# Mutating a minibinder against diaminopimelate epimerase

The target is diaminopimelate epimerase from Actinomycetes, and the binder has 77 residues. All structures and outcomes here are computed, not measured, so real binding may differ.

Target sequence: MLPEESATVAVGERSWPSRNVNMGNPHAVAFVDDLAHAGDLLSAPPVSPAAVYPDGVNVEFVVDRGPRHVAMRVHERGSGETRSCGTGACAVAVATARRDGTDPAVTGLPATYTVDLPGGTLTITEHPDGAVDMTGAAVIVAEGTIDPAWLEAAGG

Starting binder: SNNIKILELRILAVNVQQIVVELDGRPVASHILQKSREEFDLDVEVDISSGKPITIRVIAIVANANDESWGVRIEVR

The predicted pose of the binder on its target:
Amino acid sequence: MLPEESATVAVGERSWPSRNVNMGNPHAVAFVDDLAHAGDLLSAPPVSPAAVYPDGVNVEFVVDRGPRHVAMRVHERGSGETRSCGTGACAVAVATARRDGTDPAVTGLPATYTVDLPGGTLTITEHPDGAVDMTGAAVIVAEGTIDPAWLEAAGG
Amino acid sequence: SNNIKILELRILAVNVQQIVVELDGRPVASHILQKSREEFDLDVEVDISSGKPITIRVIAIVANANDESWGVRIEVR
């Protein structure tokens, strides 16, 4: 097992160091100059040494958009590029806070980042206790009423 | 007496970042998706002690409400 998060992400002739972030699933976060450098993401970008992630890894490519504001693309482990990856946005915010010196465990203050994705925008806040909040558009997809008598009978 | 019952939901979510379930306007259960497409079970504890109807909402947290690529299917088991 490697002691640090120095795995290298490659696309064609370009490569970048990556930060390892675990959000319940593994993420390798690479800061790049241009999201187009991630290519078409039709296959998983090579990550070396491969032993760092024996079960694969989500790979995020990140560019700056301004203060506390980044944009990303992601190749999801087992899926390919997706338009919206919530744990990916969280991992990006966590990695960016470390890059920017805004790590809440160090500063004692929450760190909030706006993360643009192909599918929209999420706001990520990391707290000093390690909790990570994700804010996006809230849409009621179902609404109704539970009859207690129905639930009691159905549960039996 | 057991006044807590389980409402079992089977949820398929695509390009959704989080599912939140509210009962009577209070968040009571949630699932943060780790993949862009995920099918999962979400067990919701429902206190039926009052005997009164309970409002339920299922809320999707998405990156853009107007992006047509996200979706949710909910099945009550």

The binder's fifth strand pairs its backbone with the target stretch from Ala137 to Ile146. At one end, binder Lys5, Leu7 and Ile48 rest on the target helix around Leu151. At the other, binder Gln17, Gln34 and Ser36 reach the target's loops near Asn25 and Ser84. Each trial mutates the best design so far, called the incumbent.

## The paired strand and its surroundings

Problem: Binder Ile61, in the fifth strand, packs against target Gly136 and Ala138. Where does I61T land relative to the starting design?

Solution: Above it in the prediction, so it becomes the incumbent. The smaller, polar threonine keeps only the Gly136 contact, while binder Ser36 gains hydrogen bonds to target Thr82 and Ser84. The benefit may be indirect.

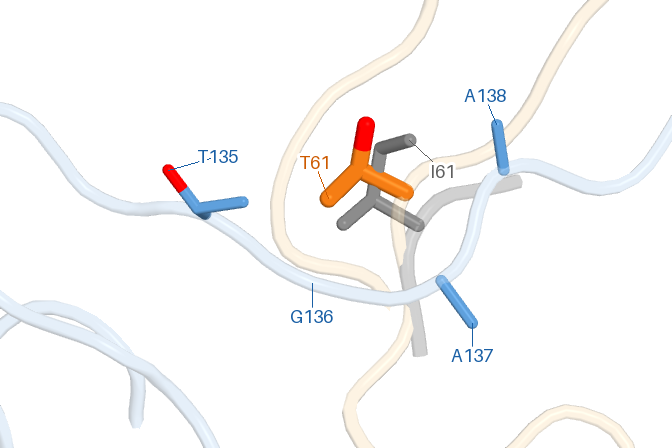
I61T beside target Gly136 and Ala138, with the old side chain gray, the new one orange and target residues blue. In every panel, a dashed line is a polar contact in that particular model; the text goes by what most predictions agree on, which may be fewer bonds.

Problem: Binder Lys52, in a loop, grazes target Pro148, and binder Val72, in the sixth strand, packs on target Val141. True or false: K52Y/V72Q would boost affinity.

Solution: False; predicted affinity goes down. Tyr52 stays peripheral, Gln72 loses steady contact, and binder Trp70 leaves target Val139. A polar amide may suit this hydrophobic patch poorly, though neither mutation is tested alone.

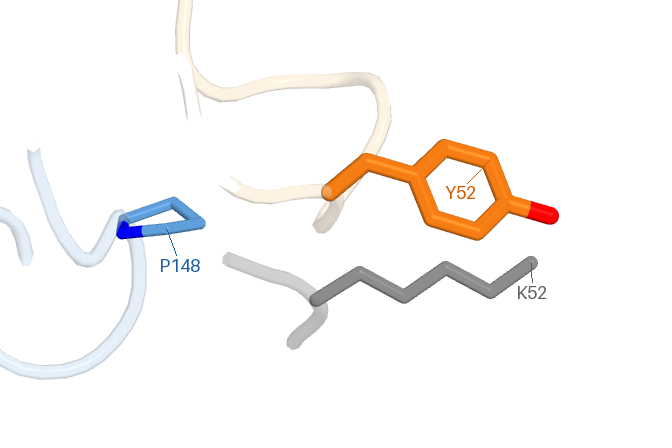
K52Y near target Pro148.

Problem: Binder Ile54, in the fifth strand, pairs its backbone with target Ile146. What happens to affinity with I54L?

Solution: Predicted affinity holds steady, and the incumbent stays, as it does after any tie. Leucine keeps the pairing, which needs only main-chain atoms.

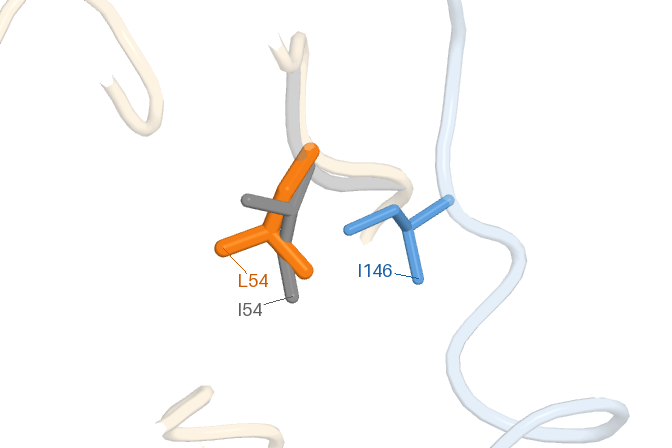
I54L beside target Ile146.

## Loop contacts and charged partners

Problem: Binder Asn15, in a loop, lies against target Ser84. How does N15G compare with the incumbent?

Solution: It matches closely in the model. Glycine hardly reaches Ser84, and binder Ser36 loses its bonds to target Thr82 and Ser84, suggesting that these contacts are dispensable here.

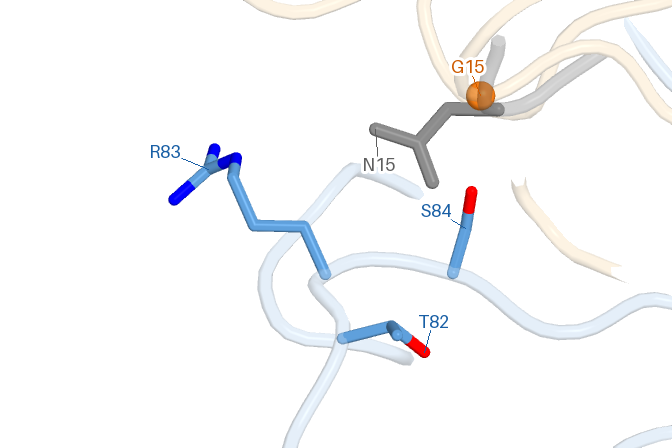
N15G beside target Thr82, Arg83 and Ser84.

Problem: Binder Lys5, in the first strand, rests on target Leu151 and Glu152. Where does K5R land?

Solution: On par in the prediction. Arginine keeps the Leu151 contact and forms a salt bridge with Glu152, while binder Ser36 again loses those bonds. Salt bridges at an interface's edge compete with water, which may limit the gain.

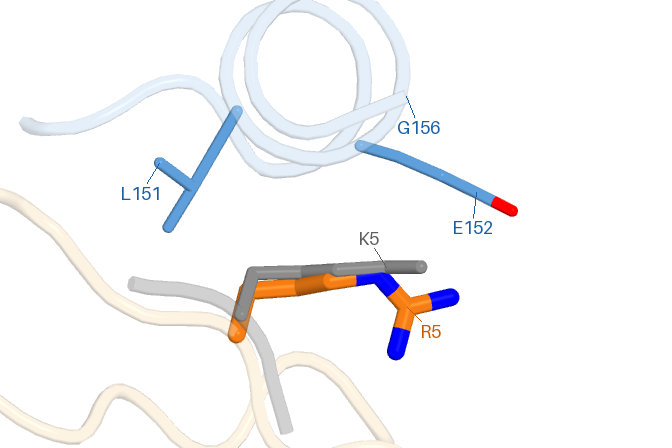
K5R near target Leu151 and Glu152.

Problem: Binder loop residue Ser36 hydrogen-bonds to target Glu76, Thr82 and Ser84. Binder Arg57, in the fifth strand, packs on target Ile140 and forms a salt bridge with Glu143. True or false: S36N/R57I would boost affinity.

Solution: False; predicted affinity drops sharply. Asn36 makes only glancing contacts, Ile57 keeps the packing without the salt bridge, and binder Gln17 loses a bond to target Ser84. Losing polar partners at both sites plausibly hurts, but their shares are unknown.

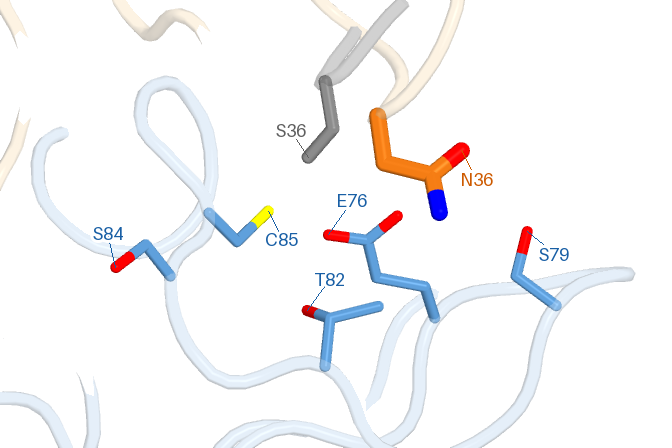
S36N among target Glu76, Ser79, Thr82 and Ser84.

## Along the target's strand

Problem: Binder Leu23, in the second strand, brushes target Ile146, and binder Ala60 pairs its backbone with target Val139. What happens to affinity with L23M/A60E?

Solution: Computed affinity holds steady. Met23 remains marginal, while Glu60 keeps the pairing and lays its side chain on target Val139 and Val141. The extra packing may be offset by placing a charge against hydrophobic residues.

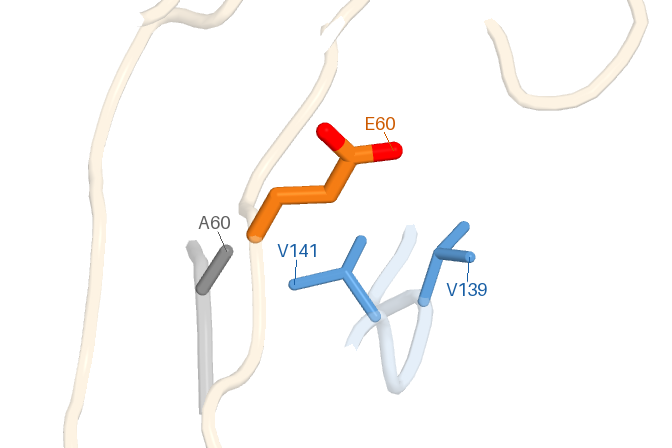
A60E beside target Val139 and Val141.

Problem: Binder Val58, midway along the fifth strand, both pairs with and packs on target Val141 and Ala142. How does V58A compare with the incumbent?

Solution: It falls short in the model. Alanine keeps the backbone bonds but loses the packing, and binder Gln17 slips from target Leu122 and Met134. Valine's branched side chain probably fills space that a methyl group cannot.

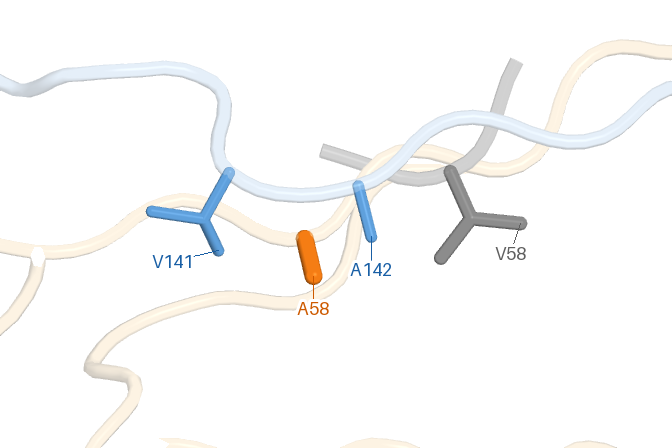
V58A at target Val141 and Ala142, with the old binder laid onto the new pose.

Problem: Binder Pro53, just before the fifth strand, packs on target Thr145, and binder Val58 on target Val141 and Ala142. Where does P53S/V58A land?

Solution: Far below the incumbent in the prediction. The model finds no reliable placement, so new contacts cannot be read. Since V58A alone costs less, serine seems to add to the damage, perhaps by loosening a loop that proline stiffens.

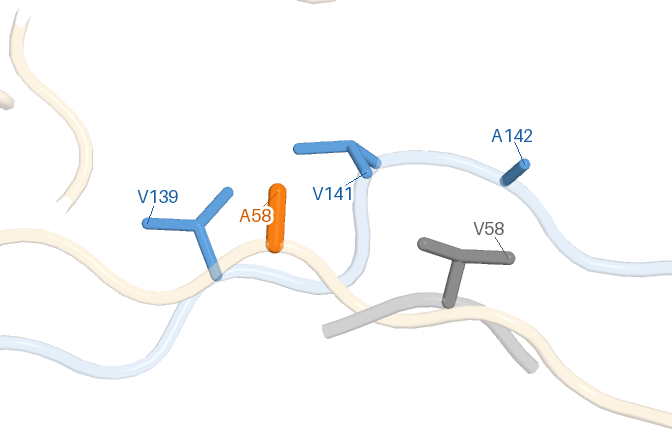
V58A near target Val139, Val141 and Ala142, with the variant laid onto the earlier design's pose.

Problem: Binder Lys52 sits in a loop, just skimming target Pro148. True or false: K52P would boost affinity.

Solution: False; predicted affinity stays level. Proline makes similarly faint contact, so this position seems to contribute little.

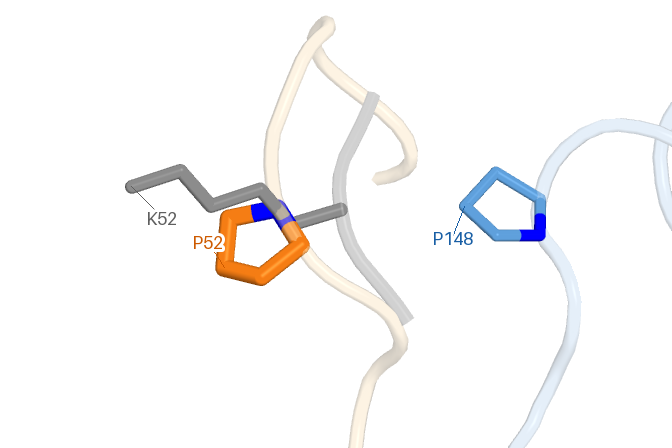
K52P near target Pro148.

Problem: In the fifth strand, binder Ile59 packs on target Ala138, and binder Ala60 pairs with target Val139. What happens to affinity with I59V/A60Y?

Solution: Predicted affinity falls. Val59 touches target Ala138 and Ile140, and Tyr60 covers target Val139 and Val141, but binder Gln17 and Ser36 lose hydrogen bonds to the target's Ser84 loop. The bulky ring might shift the binder, though the two mutations cannot be separated.

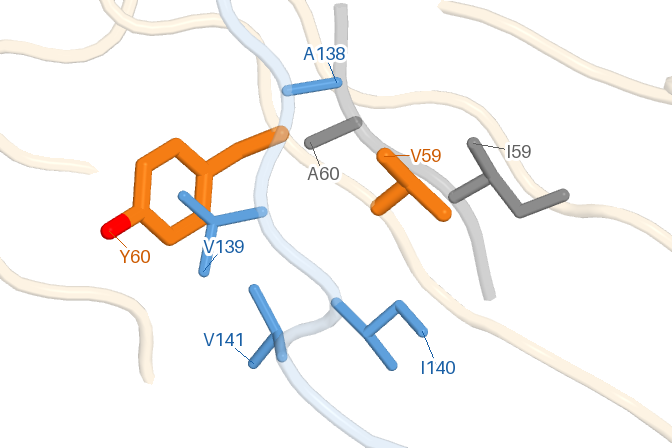
I59V/A60Y along target Ala138 to Val141.

## The helix and the strand's outer face

Problem: Binder Ile48, in a loop, rests on target Pro148 and Glu152. How does I48Y compare with the incumbent?

Solution: It matches closely in the model. Tyrosine also reaches target Leu151, so there seems to be room for a ring but little reward.

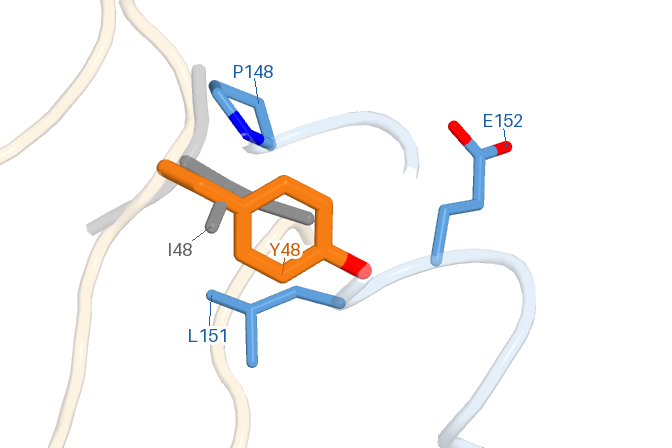
I48Y against target Pro148, Leu151 and Glu152.

Problem: Binder Arg57 lies across target Ile140 and makes a salt bridge with target Glu143. Where does R57H land?

Solution: On par in the prediction. Histidine keeps the packing and hydrogen-bonds to Glu143, suggesting that a polar partner can stand in for the full charge.

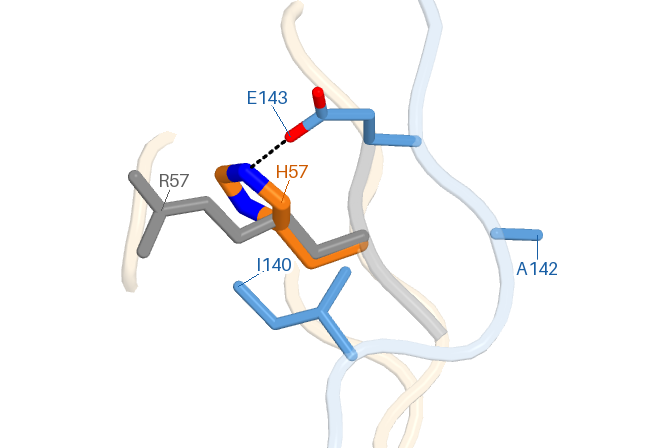
R57H beside target Ile140 and Glu143.

## Around the target's glycine-containing loops

Problem: In the incumbent, binder loop residue Gln34 only brushes target Met23, Gly24, Asn25 and Thr87. True or false: Q34M would boost affinity.

Solution: True, predicted affinity goes up, and this variant becomes the incumbent. Met34 packs on Gly24, Asn25 and Thr87, and its backbone hydrogen-bonds to the latter two. The flexible, nonpolar side chain probably settles in more easily than an amide that must shed water.

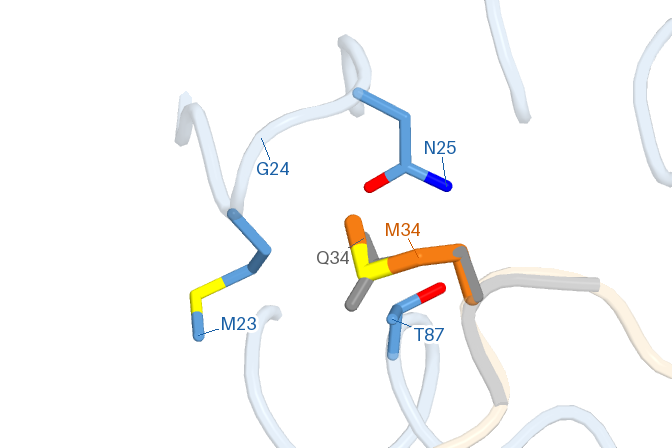
Q34M among target Met23, Gly24, Asn25 and Thr87.

Problem: Binder Thr61, in the fifth strand, packs on target Gly136. What happens to affinity with T61I, which restores the original residue?

Solution: Predicted affinity falls steeply. Isoleucine regains target Ala138, but binder Asn15 and Gln17 lose their bonds to the backbone of target Ser84. As in the first trial, position 61 seems to influence how the binder meets that loop.

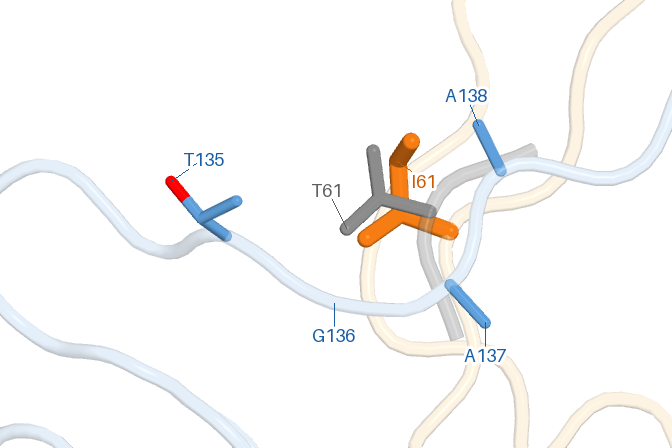
T61I beside target Gly136 and Ala138.

Problem: Binder Gln17, in the second strand, hydrogen-bonds to target Ser84 and packs on target Gly86, Leu122 and Met134. Binder Thr61 touches target Gly136. How does Q17D/T61I compare with the incumbent?

Solution: It outperforms the incumbent in the model and replaces it. Asp17 keeps the packing and a Ser84 bond, and adds a bond to the Gly86 backbone. Ile61 reaches target Met134 and Ala138, and binder Ile32 settles on target Gly86 and Thr87.

Because T61I alone fares badly, Q17D makes the difference in this background. Its short carboxylate likely suits the backbone NH groups near the start of the target's Gly86 helix. Asp17 with Thr61 is untested.

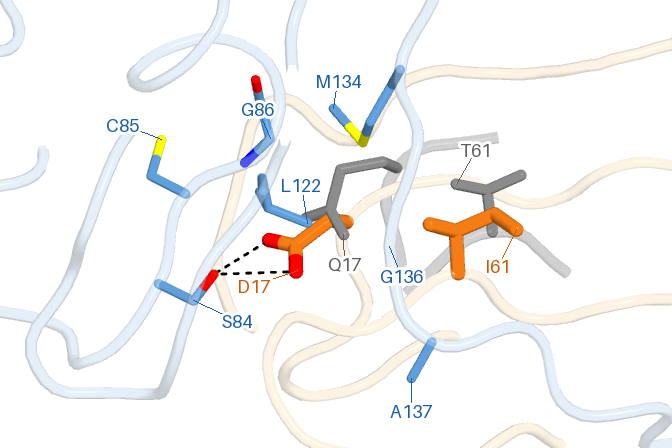
Q17D/T61I near target Ser84, Gly86, Leu122, Met134 and Gly136.

## What this target wants

The best design carries Q17D/Q34M, with position 61 back to isoleucine, and is predicted to bind far better than the start.

Final binder: SNNIKILELRILAVNVDQIVVELDGRPVASHILMKSREEFDLDVEVDISSGKPITIRVIAIVANANDESWGVRIEVR

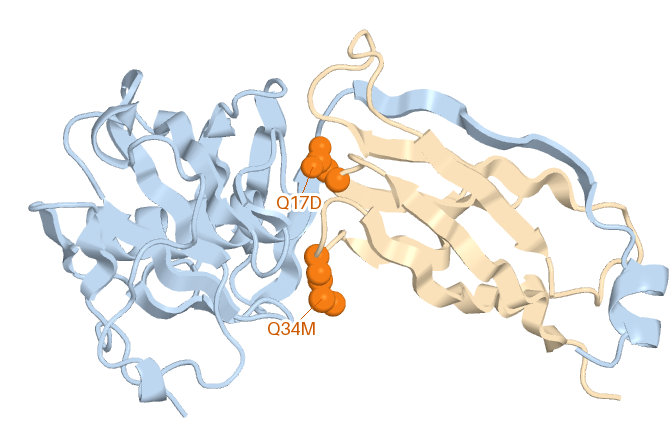
The final complex, with the target pale blue, the binder pale orange and side chains that differ from the start as orange spheres.

The predictions favor a binder strand, residues 54 to 62, paired with target Ala137 to Ile146. It prefers valine to alanine at binder position 58, and accepts arginine or histidine at 57, facing target Glu143. At the target's loops, the model favors methionine at binder position 34 and aspartate at 17. Position 61 depends on context: threonine is preferred alongside Gln17, while isoleucine works with Asp17.

Binder Ser36, Pro53 and Val72 are prudent to keep and tyrosine at 60 to avoid, although that evidence comes only from paired mutations. The substitutions tried singly at binder positions 5, 15, 48, 52 and 54 change little. Above all, the predictions discourage trimming Val58 or assuming that more contact means a better design.